The target is sulfurtransferase TusB, from an unclassified gammaproteobacterium.

Target sequence: MTLHIITRSDTQSQSIHHCLSFIGENDILLFIEDGTYCILNNALSKQMHDKNIQCYYLQADLVARGLTTTNNTKVVDYRAFVTLTENHHPSQTWG

Starting nanobody binder, numbered sequentially along the chain: DVQLQASGGGSVQAGGSLRLSCVASQNISYFVLMGWYRQVPGSQRERVALILSRAIDYAGSVEGRFTISRDNAKNSIYLQMNNLKPEDSAVYYCRALYRGVYWGQGTQVTVSS

This is the structural model for those sequences.
Amino acid sequence: MTLHIITRSDTQSQSIHHCLSFIGENDILLFIEDGTYCILNNALSKQMHDKNIQCYYLQADLVARGLTTTNNTKVVDYRAFVTLTENHHPSQTWG
Amino acid sequence: DVQLQASGGGSVQAGGSLRLSCVASQNISYFVLMGWYRQVPGSQRERVALILSRAIDYAGSVEGRFTISRDNAKNSIYLQMNNLKPEDSAVYYCRALYRGVYWGQGTQVTVSS
Repeated sequence: MTLHIITRSDTQSQSIHHCLSFIGENDILLFIEDGTYCILNNALSKQMHDKNIQCYYLQADLVARGLTTTNNTKVVDYRAFVTLTENHHPSQTWG
Repeated sequence: DVQLQASGGGSVQAGGSLRLSCVASQNISYFVLMGWYRQVPGSQRERVALILSRAIDYAGSVEGRFTISRDNAKNSIYLQMNNLKPEDSAVYYCRALYRGVYWGQGTQVTVSS
């Protein structure tokens, strides 16, 4: 199980799209920094849901950008983010 | 790639102090997090102290005794370890998250009674 960390928005980079083309069924997607702007793209949210991908957004980065969450948004604080990075799975950043 | 060079370990009597340093090969202002982990042989690596852009996290066993700090100009983080105890003896590793996860080589800390 790989942790994929997205640091750039879907309008800044093709990174999220490249990540989704390689992502495995047990992998986890985490949006931090400008990657949290991906929360605004409903088509991406549907694509991730259709692939049954677990997606998380870092709370501090959402707050810093004035982004509000919806009912189904999985949000993590710094402690939970650290725990995700400590899993024995490879971690990689897409930016 | 990122290289992390940890140093400052050594032997000290209980109650003593040590300061660990970790120098990165790149500008640490771009790192998502940096910090210190430690490992005793036969055990899992445990979190000691982490520094993020807006937060510092300490393991409960070291809070109040250890202080993590960052110097962006020197591309370094530090761990000031005061009032050391024999149970603090371990190999201490520097860890960074940037484009991937990077580990330093580790530095041995030995606290004798």

All structures and outcomes here come from comparing computed predictions, and none is measured.

Does swapping the binder's serine 53 to arginine raise, lower or preserve predicted binding?

It preserves it. Ser53, in CDR2, only grazes the target's Tyr78, while arginine reaches the target's Glu33 and forms a salt bridge. The cost of shedding water and fixing a flexible side chain may cancel the gain. The starting design remains the template, the best so far, on which each candidate is built.

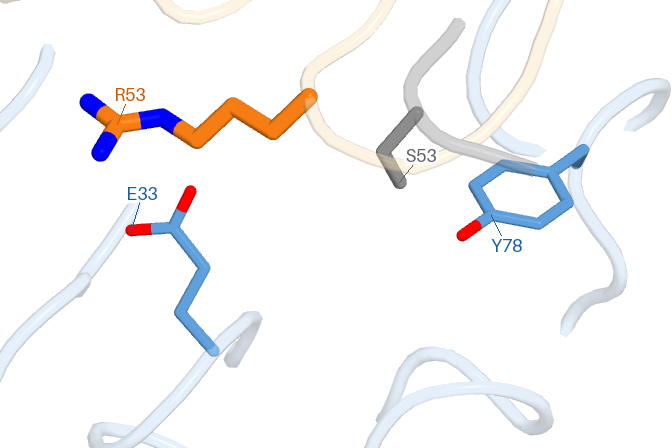
Serine 53 to arginine near the target's Glu33 and Tyr78, with the old side chain gray, the new one orange and target residues blue. Throughout, dashed lines are the polar contacts of just the one model drawn; a bond that most other predictions lack is treated as absent in the text.

With valine 32 to isoleucine and tyrosine 98 to alanine, would the binder be expected to hold on more firmly?

Yes, more firmly. In CDR1, the binder's Ile32 keeps valine's contacts with the target's Ile32 and Phe81 and also reaches its Thr93. In CDR3, Ala98 retains the backbone hydrogen bond to that threonine, and Leu97 gains contact with the target's Thr85. Fuller hydrophobic packing may help, but neither swap can be credited alone. Both enter the template.

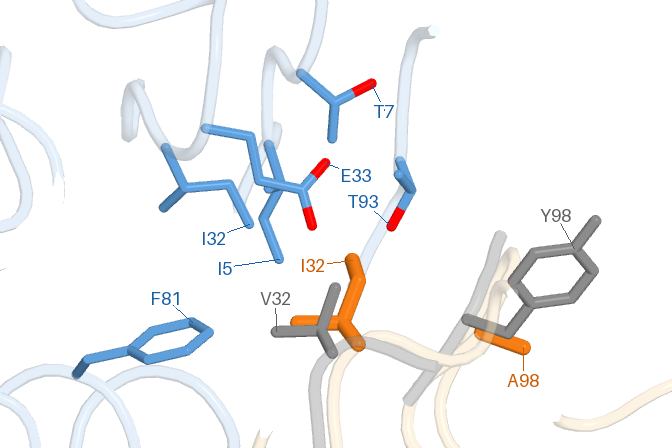
Valine 32 to isoleucine and tyrosine 98 to alanine, with the target's Ile32, Phe81 and Thr93.

What is the computed verdict on arginine 95 to asparagine?

Severely detrimental. Arg95, in CDR3, lies against the target's Thr85 and hydrogen bonds to its side chain and backbone. With asparagine, the binder has no reliably predicted placement. The shorter, uncharged side chain probably cannot reach the same partners.

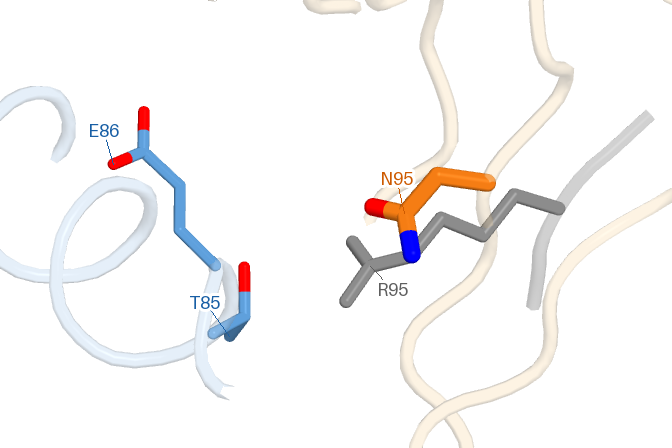
Arginine 95 to asparagine beside the target's Thr85 and Glu86.

If a candidate with phenylalanine 31 to asparagine and alanine 98 to leucine were built, should we expect it to beat the template?

Probably not; it would fall far short. The modelled complex becomes uncertain. Phe31, in CDR1, has no consistent target contact, and Ala98 bonds to the target's Thr93 through its backbone, so the contacts explain neither the loss nor which swap causes it.

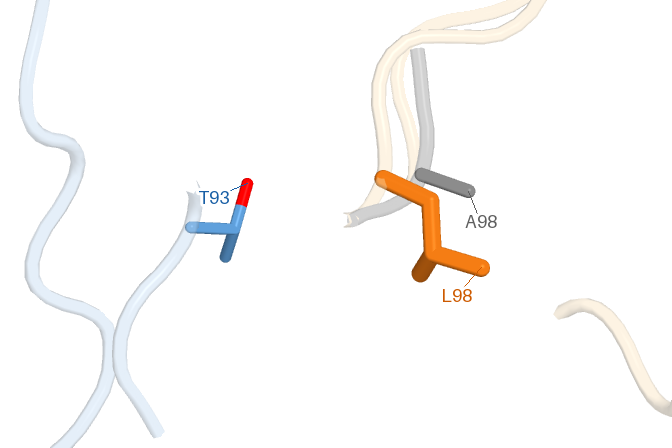
Alanine 98 to leucine beside the target's Thr93.

I'm curious: does serine 53 to arginine, on the current template, leave the target more firmly bound in the prediction?

No, about as firmly. Serine has no stable contact here, and arginine again forms a salt bridge with the target's Glu33. On both templates, that extra charge pair brings no clear benefit.

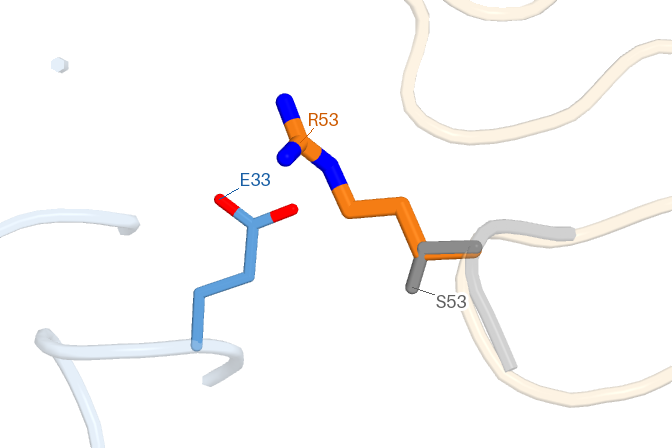
Serine 53 to arginine beside the target's Glu33.

Is arginine 99 to threonine predicted to strengthen, weaken or preserve binding?

To preserve it. This CDR3 position meets the target's Thr93 backbone to backbone, and threonine keeps that hydrogen bond. Arginine's charge seems dispensable, but the template stays unchanged.

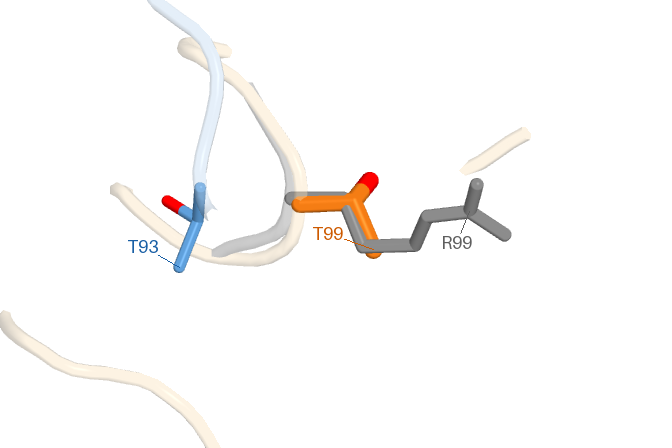
Arginine 99 to threonine beside the target's Thr93.

Would isoleucine 32 to glycine give the binder a firmer modelled grip?

No, a far weaker one. The binder's Ile32 rests against the target's Ile32, Phe81 and Thr93, and with glycine no dependable binding arrangement emerges. Removing the side chain probably leaves a hydrophobic gap and may loosen CDR1.

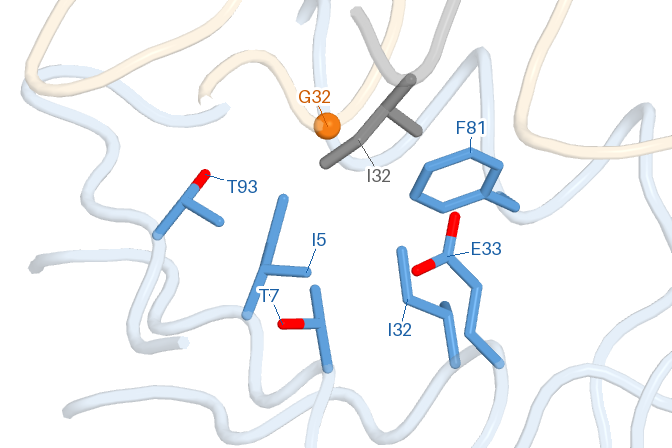
Isoleucine 32 to glycine among the target's Ile32, Phe81 and Thr93.

What verdict do the predictions give on arginine 95 to threonine with arginine 99 to asparagine?

Strongly detrimental. The binder can no longer be placed with confidence. Losing Arg95's hydrogen bonds to the target's Thr85 is the likelier cause, since replacing Arg95 alone does similar harm and position 99 tolerates threonine. A contribution from Asn99 remains possible.

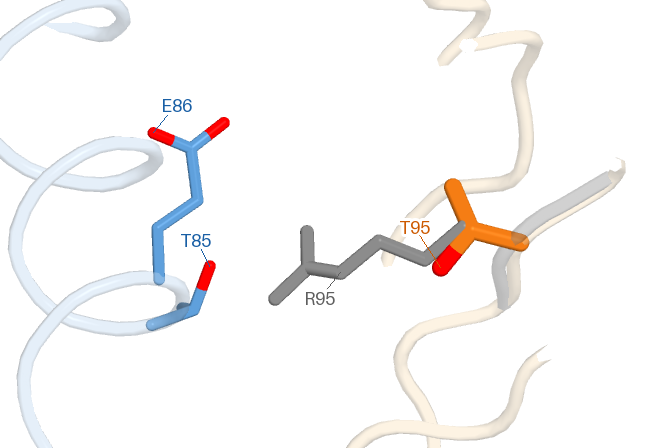
Arginine 95 to threonine near the target's Thr85 and Glu86, with the candidate laid onto the template's pose.

Assuming the leucine 33 to valine candidate were made, would its predicted binding beat the template's?

Probably not; they would be even. Both side chains at this CDR1 position touch the target's Phe81, so the smaller one seems sufficient for that contact. The binder's Asp57 also settles against the target's Arg79, without a net gain. Leucine stays.

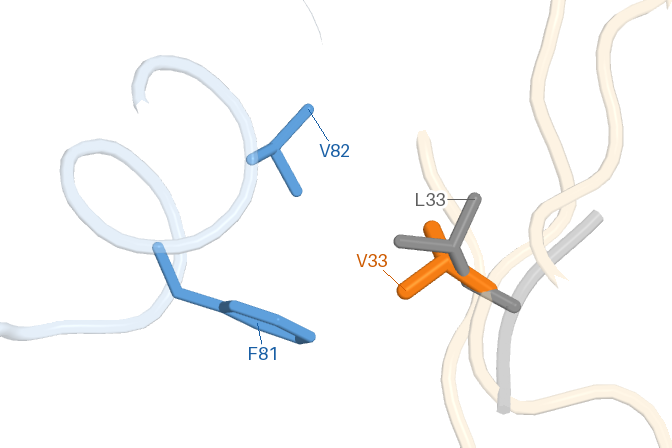
Leucine 33 to valine beside the target's Phe81 and Val82.

Could you tell me whether leucine 50 to phenylalanine leaves the target more firmly bound in the model?

Yes, much more firmly. Leu50, in CDR2, touches only the target's Val82, whereas phenylalanine spans Tyr78, Arg79 and Val82 on that helix. The broad ring probably fills space that leucine leaves open. The binder's Leu33 gains contact with Val82 and its Asp57 packs against Arg79, though its Leu97 leaves the target's Thr85. The binder's Arg47 also no longer sits near the like charge of Arg79. Phe50 joins the template.

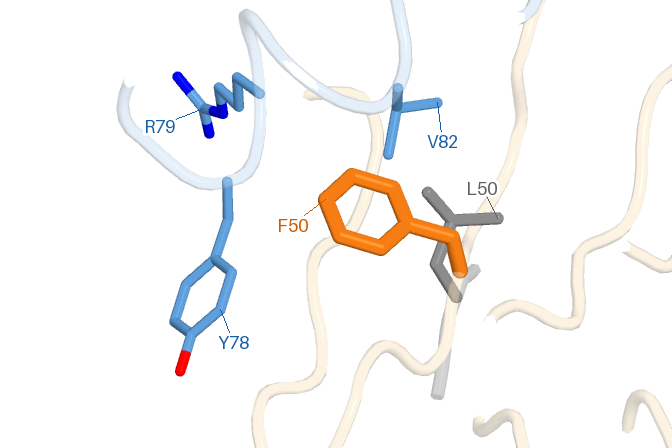
Leucine 50 to phenylalanine with the target's Tyr78, Arg79 and Val82.

Does isoleucine 32 to threonine raise, lower or preserve computed affinity?

It lowers it. Threonine keeps contact with the target's Phe81 but loses its Ile32 and Thr93. A smaller side chain carrying a hydroxyl appears less suited to this largely nonpolar patch.

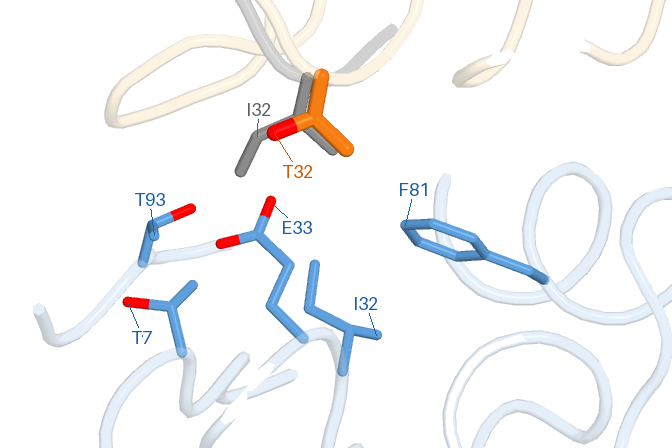
Isoleucine 32 to threonine near the target's Ile32, Phe81 and Thr93.

With leucine 33 to isoleucine, is the binder predicted to hold the target more firmly?

Yes, more firmly. In this template Leu33 rests on the target's Val82, while isoleucine engages both Phe81 and Val82. The two are the same size, so shape is the likely reason: isoleucine branches near the backbone like valine, but reaches farther. Ile33 is carried forward.

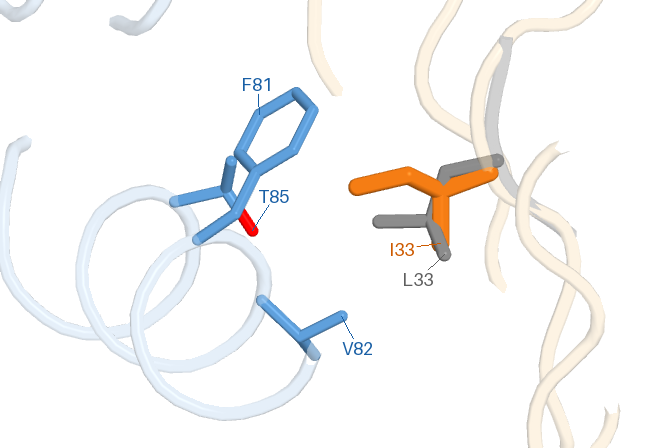
Leucine 33 to isoleucine beside the target's Phe81, Val82 and Thr85.

And the modelled verdict on aspartate 57 to glutamate with leucine 97 to isoleucine?

Very detrimental. In CDR2, Glu57 keeps the salt bridge to the target's Arg79 but loses aspartate's close packing against it. Leu97 sits against the target's Ile5 and Phe81, whereas isoleucine leaves Phe81 and only brushes Ile5 and Thr85. Either loss could matter, and a new hydrogen bond from the binder's Arg47 to the target's Thr83 does not compensate.

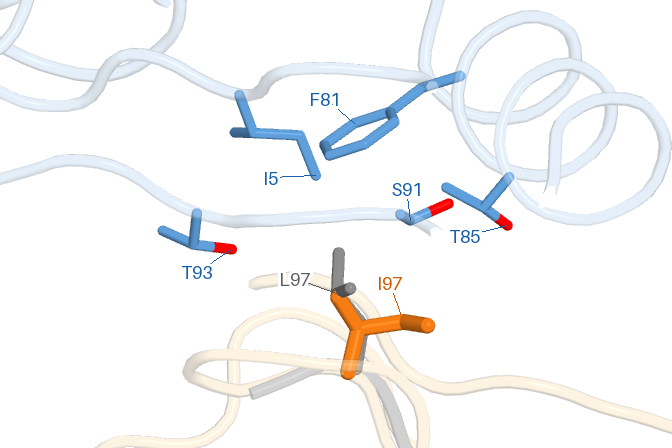
Leucine 97 to isoleucine near the target's Ile5, Phe81 and Thr85.

If built, would the leucine 97 to tyrosine candidate be expected to outbind the template?

Probably not; it would fall far behind. Tyrosine touches the target's Ile5, Thr85 and Ser91 and hydrogen bonds to the serine, but gives up Phe81. The binder's Ile33 and Val101 gain contacts, yet its Ile32 and Arg95 lose some packing, and its Arg99 loses the backbone bond to the target's Thr93. The bulky ring seems to disturb more than it adds.

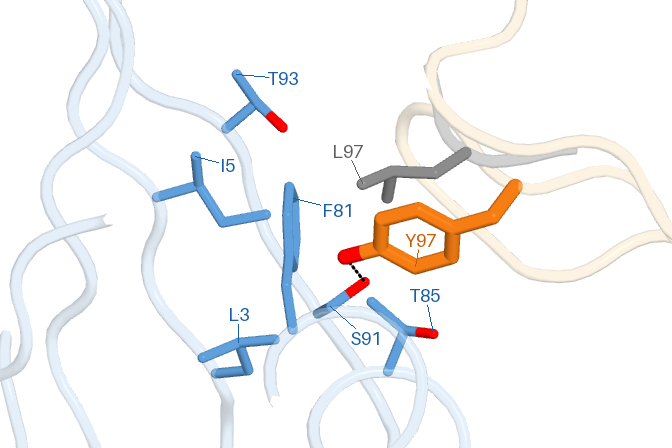
Leucine 97 to tyrosine among the target's Ile5, Phe81, Thr85, Ser91 and Thr93.

I wonder, do phenylalanine 50 to arginine and leucine 52 to valine together tighten predicted binding?

No, they loosen it greatly, leaving no trustworthy model of the complex. The two original CDR2 residues cover the target's Tyr78, Arg79, Phe81 and Val82. Arginine would bring positive charge near Arg79, and valine would shorten the reach toward the aromatic rings. Either could be responsible.

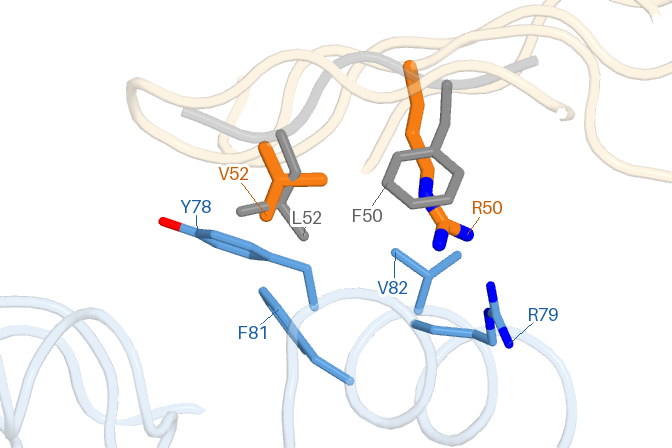
Phenylalanine 50 to arginine and leucine 52 to valine, with the target's Tyr78, Arg79, Phe81 and Val82.

Do phenylalanine 50 to leucine and serine 53 to alanine raise, lower or preserve modelled binding?

They lower it sharply. Leu50 keeps the target's Val82 but loses Tyr78 and Arg79, while Ala53 skims Tyr78 just as serine does. Given phenylalanine's earlier gain on its own, losing the ring is probably the main cause.

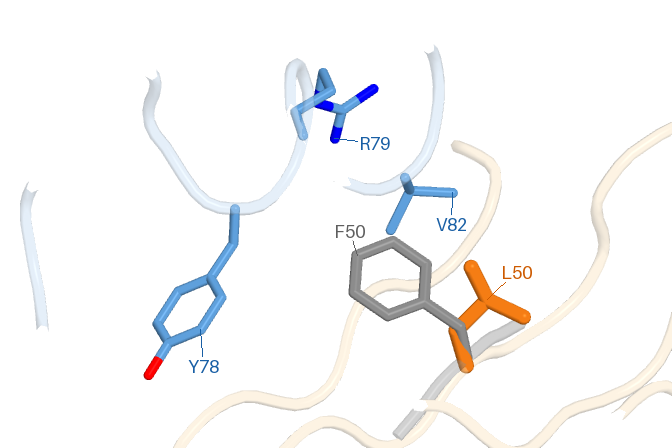
Phenylalanine 50 to leucine beside the target's Tyr78, Arg79 and Val82.

Would serine 53 to aspartate with leucine 97 to isoleucine make the predicted hold firmer?

No, less firm. Asp53, like serine, scarcely meets the target's Tyr78. Ile97 trades the target's Ile5 and Phe81 for Thr85. That points to poorer hydrophobic packing, although the added charge may also count.

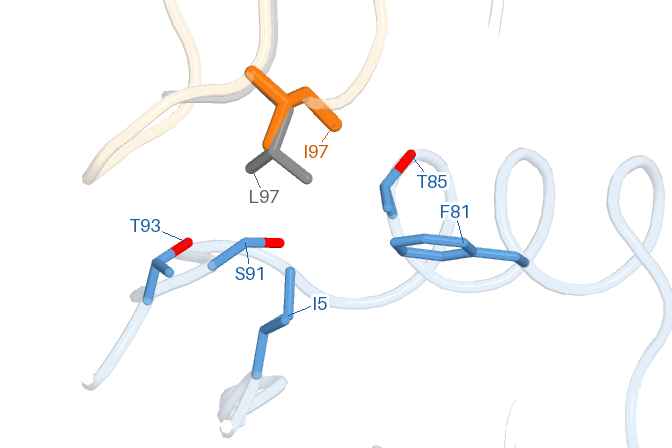
Leucine 97 to isoleucine with the target's Ile5, Phe81 and Thr85.

What is the predicted verdict on leucine 97 to valine with valine 101 to leucine?

Detrimental. Val97 also leaves the target's Ile5 and Phe81 for Thr85. Further along CDR3, Leu101 reaches the target's His89, where valine only skirts Thr85 and Ser91. The swaps are not separated, but every replacement for Leu97 loses Phe81, suggesting that leucine's shape suits this spot.

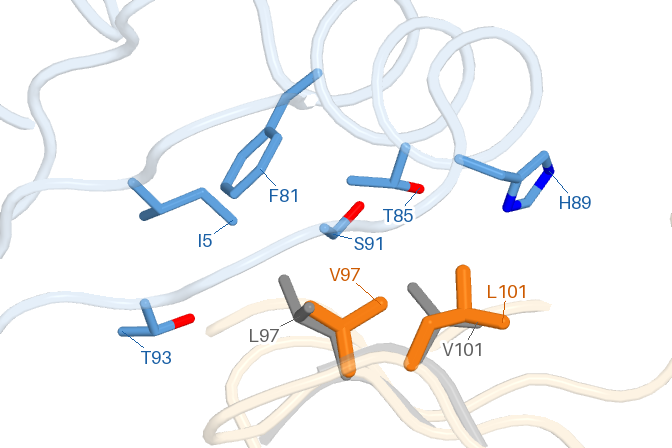
Leucine 97 to valine and valine 101 to leucine, with the target's Ile5, Phe81, Thr85 and His89.

Were a candidate built with isoleucine 33 to valine and leucine 52 to glutamate, would it be expected to bind better than the template?

Probably not; it would fall far short. Both positions lose the target's Phe81, with Val33 keeping only Val82 and Glu52 only Tyr78. The binder also shifts on the target, rearranging other contacts. Since valine is tolerated at position 33 on an earlier template, a charge on this hydrophobic surface is the stronger suspect, though it is not tested alone.

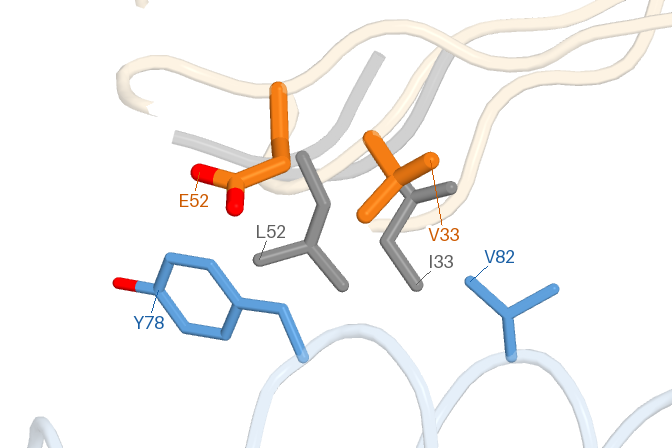
Isoleucine 33 to valine and leucine 52 to glutamate near the target's Tyr78 and Val82, with the template laid onto the new pose.

Which design comes out best overall?

It is the one carrying valine 32 to isoleucine, leucine 33 to isoleucine, leucine 50 to phenylalanine and tyrosine 98 to alanine. Its interface is confidently modelled, and it is predicted to bind far better than the starting design.

Final sequence: DVQLQASGGGSVQAGGSLRLSCVASQNISYFIIMGWYRQVPGSQRERVAFILSRAIDYAGSVEGRFTISRDNAKNSIYLQMNNLKPEDSAVYYCRALARGVYWGQGTQVTVSS

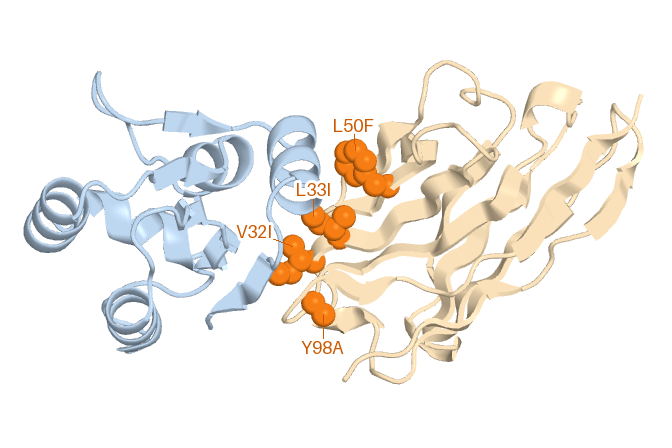
The whole final complex, with the target pale blue, the binder pale orange and side chains that differ from the start as orange spheres.

What does this target want from a binder?

The predictions favor closely fitted hydrophobic side chains around the target's helix from Tyr78 to Glu86. On the binder, that means an aromatic ring at position 50, isoleucine at 32 and 33, and leucine at 52 and 97, with all but position 50 touching the target's Phe81.

They also favor keeping the binder's long Arg95 to hydrogen bond with the target's Thr85. The binder's Asp57 pairs with the target's Arg79, and its framework residues Tyr37 and Arg47 engage the target's Glu86, though none of these three is tested alone. Binder positions 98 and 99 meet the target's Thr93 through their backbones and accept alanine and threonine, respectively.

The predictions argue against shortening Arg95, putting glycine or threonine at 32, or reshaping Leu97. Less certainly, they disfavor charges at 50 and 52 and changing Phe31. An added salt bridge or hydrogen bond does not by itself improve predicted binding, and the gains here all come with fuller nonpolar packing.